The target is an L,D-TPase catalytic domain-containing protein from Thermoanaerobacterium. Its binding site spans a patch of strands carrying tyrosines and an arginine, together with nearby loops and both ends of the chain.

Target sequence: MSIPRDYTIYANFYTSRDYKGNLTLRDSNGFIVFGPVECLGRGTSDANNNYDHTNWMLIDADTPTGTYYTSIGSILSPLSSYGPNPVIELDPVGGNALLAANNGRSGFLIHGGDPDANANDIWYPLRPTYGCIRLSNNNQQALIAKIKSISIEGLGVLYVNNSL

Starting minibinder, 92 residues: MDKIDIVEKYKDKLVELFKDEASSKKELLRLELIATELLFESIDAINNGNESAEETKKFYEKELKKFLTEEKKEKFDEIFEEFLKEIKELKK

A model of the two together, with the target as the first chain:
């Protein structure tokens, strides 16, 4: 028996965030109602400055594992970066996510955006962010629609994990 | 049954131990989140040999047990051992 809530999102990744993970949405009974769909939790890379995107304490690094409360946000500009759909706002509340927030990280989202221009990238057709989880625009649209169909307030929980 | 299904199953079993110990729905939700993190850190430690995850796993295990009677600590250990066994059997 778990505490009642409208939905739970699992974003499941390999240890290396260069590879796409998968995202599922589960209803309050634990049944998958959306996904699995591809997602990417790869932060920005700055090879010229030796930026370690794998260090979750660093701003713009890979999306930390851990627990986030979720809510449906607004449509953000520019659309090329965030996509044409509302973002999902992520409030880090547990695990490495909370440690990273206490260390100054903020602005975690699930959002879309323009597809990667380079079909040879491992993460194609998704592309790195500054620490957010990216979906395709079509999958972001579908995810938002499904959340609204099963949750009046759009409030939920996200677990980000390296279980793949 | 995939790893997330196993996590959901054992999360529910662990949360059952805390339902009479938590002072509010909010505290029970917090305990559920910590328990879920324990289960994921355990998978990371087993699948990837992640020593940091192993230390985090031990820390969460200790912190969660602080909320339990001695009898329930024994039940916790039984449930957690079953979880570890299922995860290890699922590992290729």
């Amino acid at each position: 028996m778990s505490i009642p809530r409208d939905y739970t999102i699992y974003a499941n990744f390999y240890t290396s965030r260069d590879y796409k993970g998968n995202l599922t949405l589960r209803d309050s009974n634990g049944f998958i109602v959306f996904g699995p769909v591809e997602c990417l939790g790869r932060g920005t890379s700055d090879a010229n400055n030796n930026y370690d995107h794998t260090n979750w304490m660093l701003i713009d690094a890979d999306t930390p594992t851990g627990t986030y409360y979720t809510s449906i946000g607004s449509i953000l500009s520019p659309l090329s970066s965030y996509g044409p759909n509302p973002v999902i706002e992520l409030d880090p509340v547990g695990g490495n996510a909370l440690l990273a927030a206490n260390n100054g990280r903020s602005g975690f989202l699930i959002h879309g955006g323009d597809p990667d221009a380079n079909a040879n990238d491992i993460w194609y057709p998704l592309r790195p962010t500054y620490g957010c989880i990216r979906l395709s625009n079509n999958n972001q649209q579908a995810l938002i629609a499904k959340i609204k169909s099963i949750s009046i307030e759009g409030l939920g929980v996200l677990y980000v994990n390296n279980s793949l | 049954m995939d790893k997330i299904d196993i996590v959901e199953k054992y999360k529910d079993k662990l949360v059952e131990l805390f339902k009479d110990e938590a002072s509010s729905k909010k505290e029970l939700l917090r305990l559920e989140l910590i328990a879920t993190e324990l289960l994921f850190e355990s998978i990371d430690a087993i699948n990837n040999g992640n020593e940091s995850a192993e230390e985090t796993k031990k820390f969460y295990e200790k912190e969660l047990k602080k909320f339990l009677t001695e009898e329930k600590k024994e039940k916790f250990d039984e449930i957690f051992e079953e979880f570890l066994k299922e995860i290890k059997e699922l590992k290729k």

The binder met the site with two helices. Helix 1 placed I4, D5 and E8 near target Y10, N12 and R26, while helix 2 ran from target I3 across Y69 and Y159 to S163. Nothing here was measured in an experiment; all structures and binding effects are computational predictions. Each candidate was built from and compared with the baseline, the best design up to that point.

## Candidate 1: L29→K

L29→K, in helix 2, was predicted to diminish binding. Leucine had packed against target I3 and Y69, whereas lysine only grazed target Y69 and V157. Binder L28 also lost its packing and E32 its salt bridge. A charged side chain probably suited this hydrophobic patch poorly, so leucine stayed.

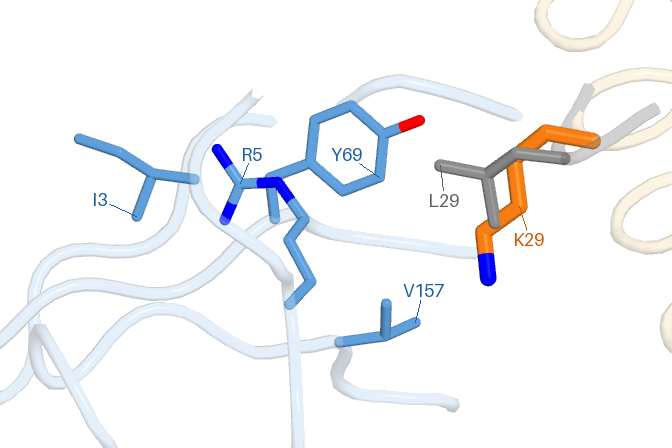
L29→K beside target I3, R5, Y69 and V157, with the old side chain gray, the new one orange and target residues blue. In every panel, a dashed line is a polar contact in that particular model; the text follows the consensus of the predictions, so the two can differ.

## Candidate 2: E32→S

E32→S left predicted binding about the same. This helix 2 glutamate had formed a salt bridge with target R5 and a hydrogen bond to the target I3 backbone; serine merely brushed target Y159. Those bonds apparently added little net benefit, perhaps because water competes well for such groups. The baseline stood.

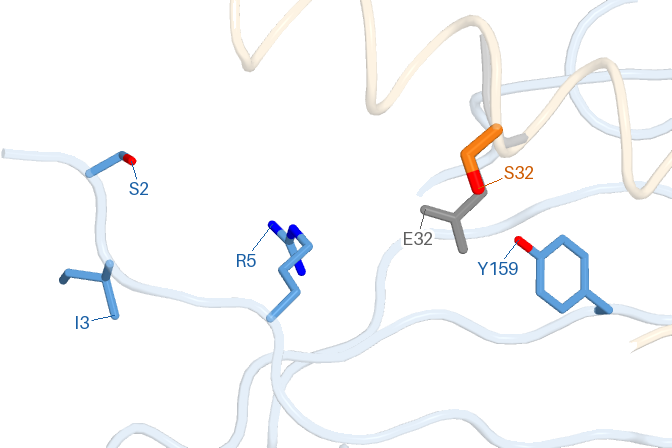
E32→S with target S2, I3, R5 and Y159.

## Candidate 3: K11→L

With K11→L in helix 1, the binder was predicted to bind far more tightly. Lysine had sat near the like charge of target R5, while leucine packed against target M1. Binder D2 and E8 both gained salt bridges to target R26, though L28 and L33 lost some packing. The benefit may have come from this wider resettling as much as from the local change. This became the baseline.

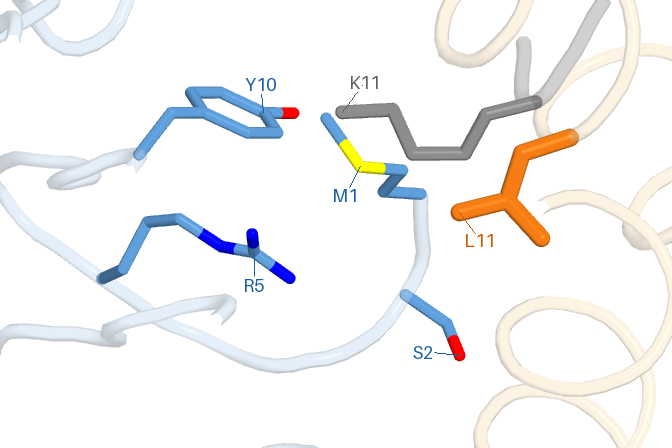
K11→L with target M1, S2, R5 and Y10.

## Candidate 4: E8→Q/N47→A

E8→Q/N47→A was far inferior by the score. Glutamine hydrogen-bonded to target Y10 and R26 but, being neutral, could not keep glutamate's salt bridge. In helix 2, alanine gave up asparagine's hydrogen bond to the target S163 backbone. Binder contacts with target M1 and S2 also disappeared. The missing charge was a plausible cause, though neither substitution was isolated. Both were dropped.

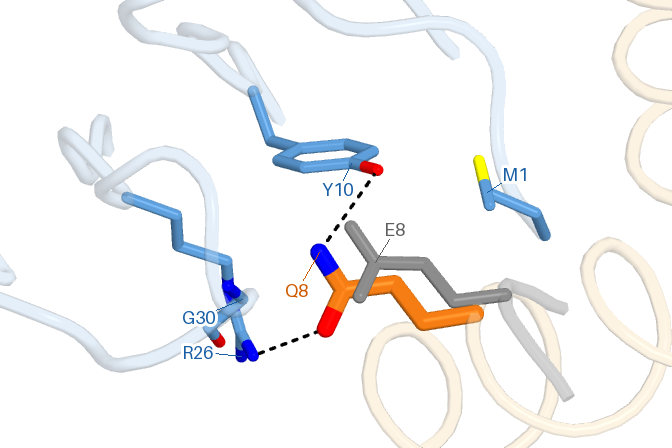
E8→Q with target M1, Y10, R26 and G30.

## Candidate 5: D12→S

D12→S was predicted to weaken binding greatly. The helix 1 aspartate had hydrogen-bonded to the backbone of target M1, and the shorter serine made no lasting contact. A new bond from binder E37 to the target T67 backbone did not compensate. Aspartate may have helped hold the target's N-terminus, and it was retained.

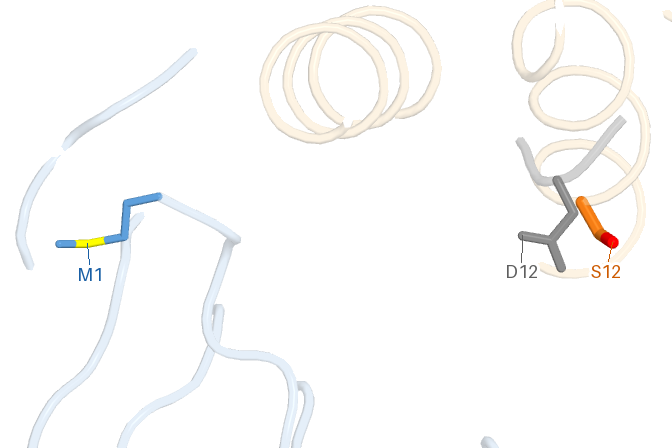
D12→S with target M1.

## Candidate 6: E8→K

The E8→K candidate was predicted to bind much more weakly, and no reliable bound arrangement emerged. Glutamate had packed against target M1 and Y10, hydrogen-bonded to Y10 and paired with R26. Reversing the charge presumably turned attraction to that arginine into repulsion. E8 stayed.

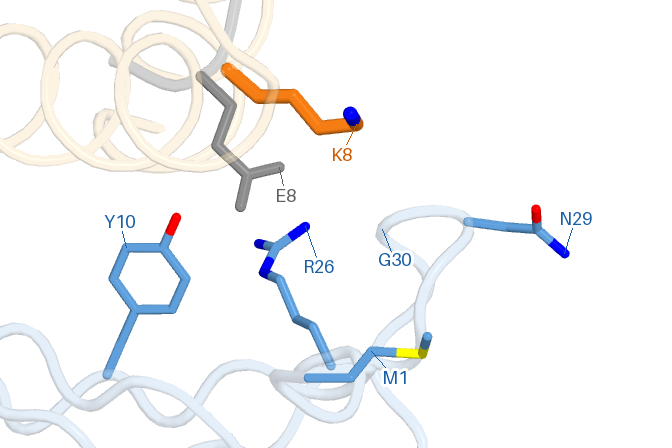
E8→K with target M1, Y10, R26, N29 and G30.

## Candidate 7: L11→R/S23→K/N47→L

Together, L11→R/S23→K/N47→L were predicted to boost binding, and all three were carried forward. Arginine traded packing on target M1 for a hydrogen bond to target Y10, despite restoring a positive charge near target R5. Charge alone therefore seemed not to explain position 11. Leucine at 47 packed against target S163 in place of a hydrogen bond, and loop position 23 remained out of contact. Binder K25 and L28 picked up packing on target M1. No single substitution could claim the gain.

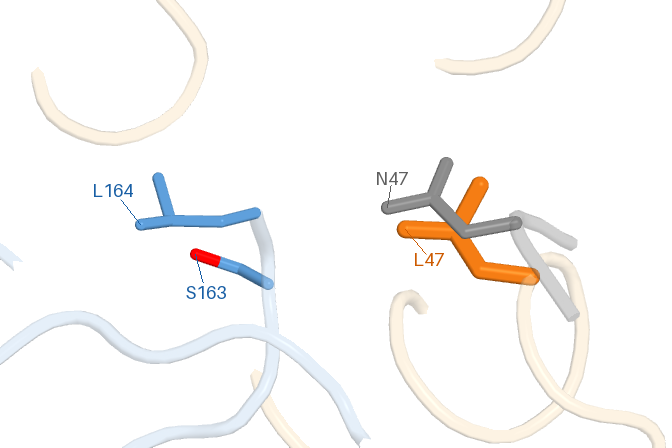
N47→L with target S163 and L164.

## Candidate 8: K25→A/S52→E

K25→A/S52→E was superior by the score and became the baseline. In helix 2, alanine packed against target M1 and P4 just as lysine had, while position 52 in helix 3 made no steady contact before or after. Alanine favors helices, which might have helped, but the contacts did not explain the gain or show which substitution supplied it.

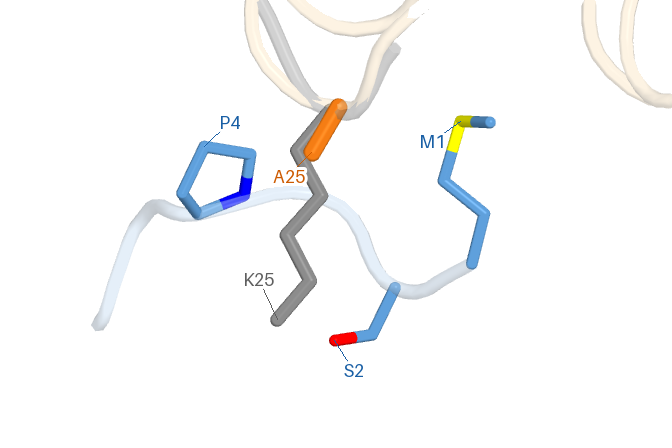
K25→A with target M1, S2 and P4.

## Candidate 9: I4→Y

A large drop in predicted binding followed I4→Y in helix 1. Isoleucine had packed against target Y10, N12 and R26. Tyrosine kept the first two, reached target L164 and hydrogen-bonded to target N161. However, binder E8 lost its salt bridge to target R26, and E37 a hydrogen bond to target T67. The bulky ring may have shifted the binder away from more valuable interactions, so isoleucine remained.

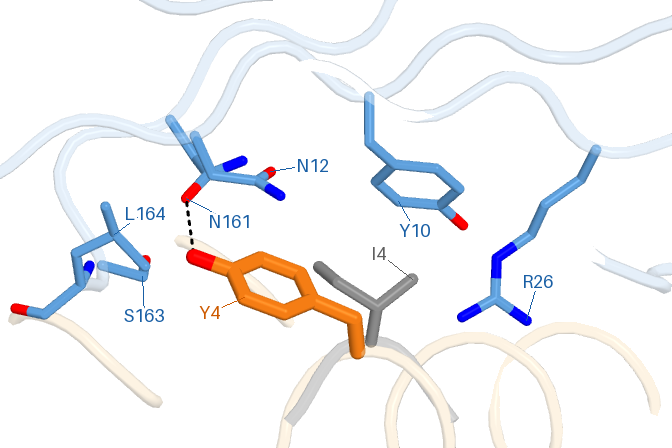
I4→Y with target Y10, N12, R26, N161, S163 and L164.

## Candidate 10: E37→N/T56→M

E37→N/T56→M was predicted to diminish binding sharply. The helix 2 glutamate had packed against target G66 and hydrogen-bonded to both the side chain and backbone of target T67. The shorter, neutral asparagine kept only the side-chain bond. Position 56 in helix 3 had no steady contact either way. A looser hold on T67 was a possible cause, but methionine could not be excluded. Neither was kept.

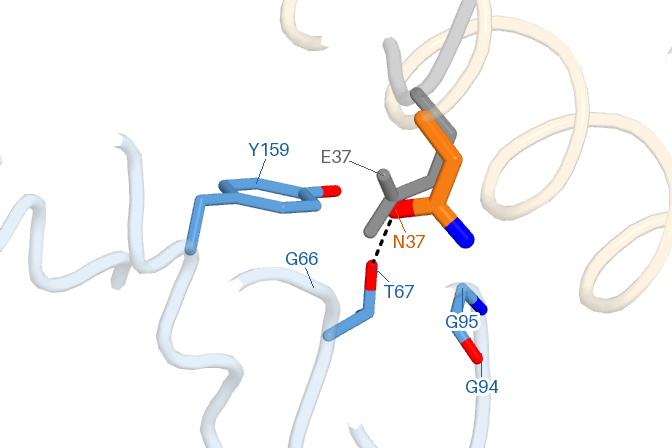
E37→N with target G66, T67, G94, G95 and Y159.

## Candidate 11: E27→Q

E27→Q was roughly level by the score. Neither side chain at this helix 2 position made steady contact with the target, which probably explained why the charge mattered little. Binder A25 lost its packing on target M1 without evident cost. The baseline was unchanged.

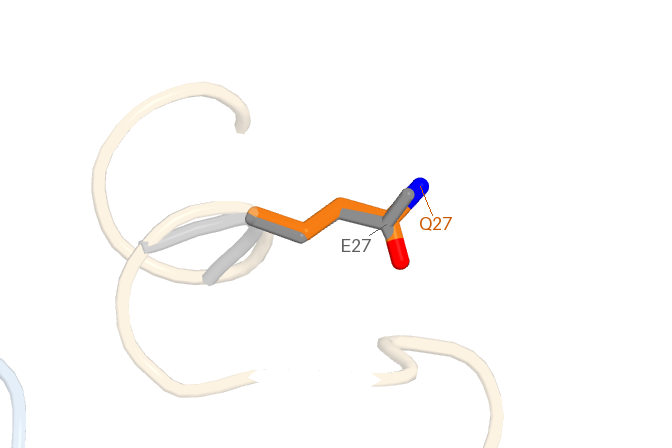
E27→Q, with no target residue close enough to be drawn.

## Candidate 12: T36→V/T56→M

With T36→V/T56→M, the binder was predicted to bind far more weakly. Threonine in helix 2 had both packed against and hydrogen-bonded to target Y159. Valine, similar in shape but lacking the hydroxyl, kept only the packing. M56 again made no steady contact. The missing bond was the visible suspect, though the two effects were not separated. The pair was discarded.

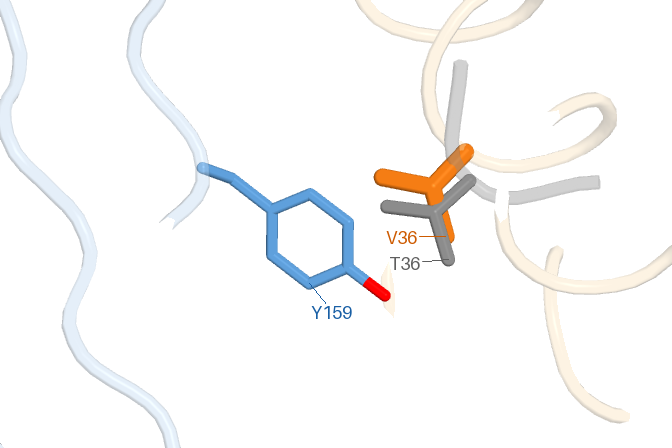
T36→V with target Y159.

## Candidate 13: Y60→H

Predicted binding hardly moved with Y60→H. The helix 3 tyrosine had only skimmed target G95, and histidine made no steady contact, suggesting that this position contributed little to the interface. The baseline kept its tyrosine.

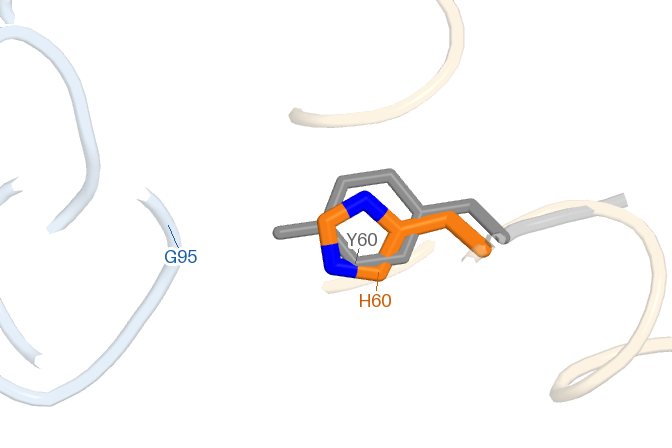
Y60→H with target G95.

## Candidate 14: T36→V/E37→N

T36→V/E37→N proved far inferior by the score and was set aside. Valine lost the hydrogen bond to target Y159, and asparagine only grazed target G66, T67, G94 and G95. Binder E32 gained a bond to Y159, but binder A25, F40 and I43 lost packing. With T56 untouched, the result pointed to one or both of these polar helix 2 residues being important.

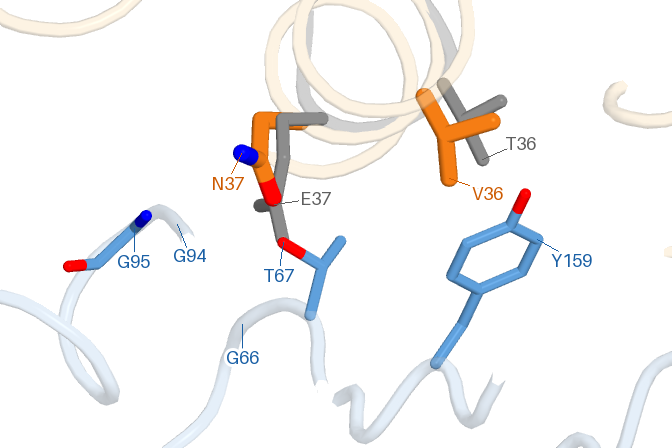
T36→V/E37→N with target G66, T67, G94, G95 and Y159.

## Candidate 15: E8→R

E8→R was predicted to diminish binding severely and yielded no dependable bound structure. It replaced the glutamate that bonded to target Y10 and R26 with a long, positive side chain. Alongside the lysine and glutamine results, this suggested that the position needed a negative partner for R26. Glutamate was retained.

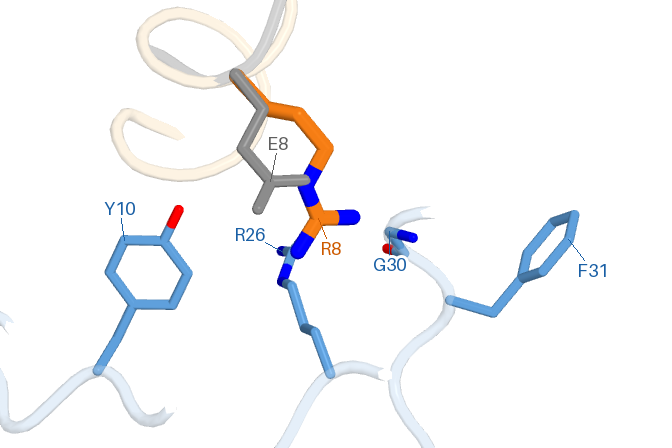
E8→R laid onto the earlier design's pose, with target Y10, R26, G30 and F31.

## Candidate 16: T36→V/E37→N/T56→M

The T36→V/E37→N/T56→M combination was predicted to bind much more weakly. Positions 36 and 37 again lost their hydrogen bonds to target Y159 and T67, while methionine lightly touched target N96 and L99. That contact and a new bond from binder E32 to Y159 apparently could not replace the original polar anchors. The baseline held.

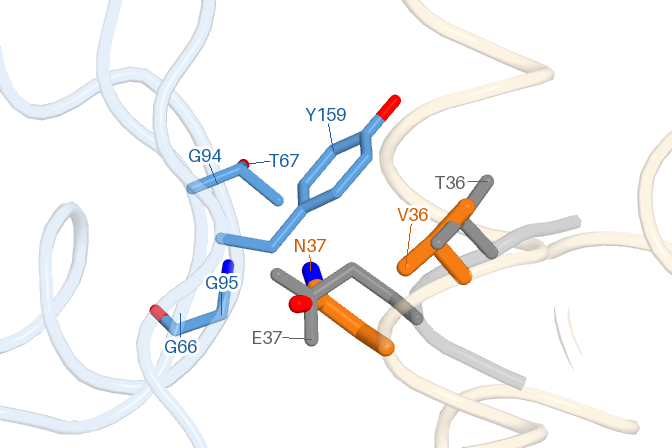
T36→V/E37→N with target G66, T67, G94, G95 and Y159.

## Candidate 17: K19→E/T36→V

By the score, K19→E/T36→V was far inferior. Position 19 in helix 1 went from no steady contact to brushing target M1, and valine once more packed against target Y159 without a hydrogen bond. Another loss with a different accompanying substitution strengthened the case for threonine's hydroxyl. Neither change was adopted.

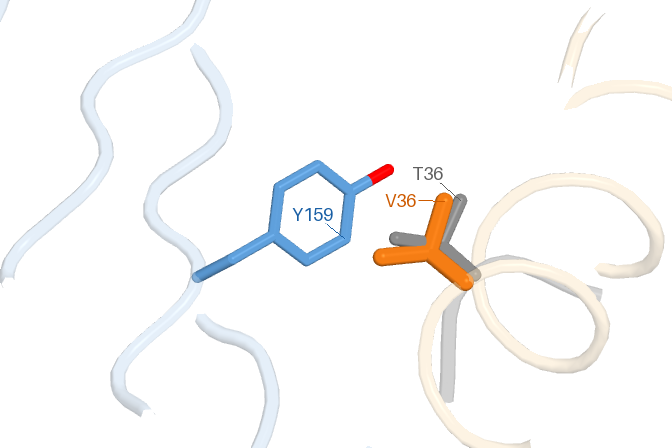
T36→V with target Y159.

## Candidate 18: T36→V/T56→M/Y60→L

T36→V/T56→M/Y60→L brought a steep fall in predicted binding and was not kept. Methionine now packed against target G95 and L99, while leucine lost tyrosine's faint contact with G95. Valine again lacked the bond to target Y159, and binder E37 lost a hydrogen bond to target T67. The extra hydrophobic contact seemed a poor exchange for those bonds.

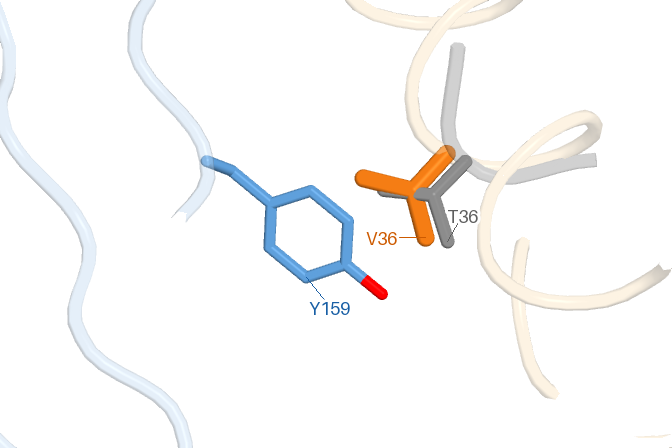
T36→V with target Y159.

## What the target favored

The best design was candidate 8, which carried K11→R/S23→K/K25→A/N47→L/S52→E relative to the start. It was predicted to bind far more tightly than the starting binder, with a confidently modelled interface.

Final sequence: MDKIDIVEKYRDKLVELFKDEAKSAKELLRLELIATELLFESIDAILNGNEEAEETKKFYEKELKKFLTEEKKEKFDEIFEEFLKEIKELKK

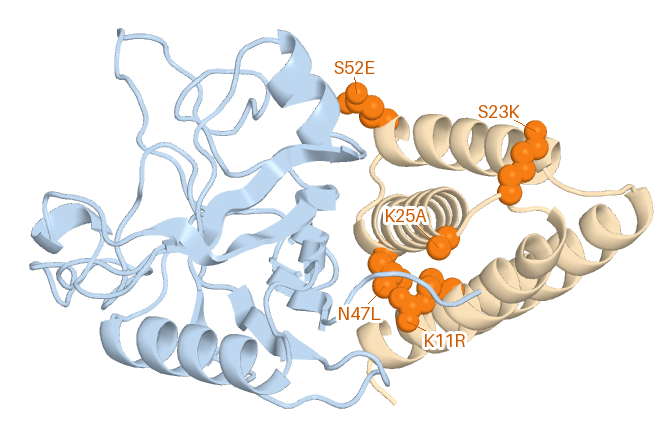
The whole final complex, with the target pale blue, the binder pale orange and side chains that differ from the start as orange spheres.

On helix 1, the predictions favored an acid at binder position 8, facing target R26 and Y10, with isoleucine rather than bulky tyrosine at 4. Aspartate beat serine at 12. Leucine and arginine both appeared in improved designs at 11, so no simple charge rule applied there.

On helix 2, they favored hydrophobic L29 against target I3 and Y69. Binder L33 and F40 packed on the target's tyrosines but were never varied. Between them, T36 and E37 supplied hydrogen bonds to target Y159 and T67. Every candidate that replaced either fared far worse, although always alongside other substitutions. Positions 27, 32 and 60 tolerated the changes tried.

Above all, the predictions argued against a positive charge at 8, lysine at 29, and giving up the hydrogen bonds at 36 and 37 for additional packing elsewhere.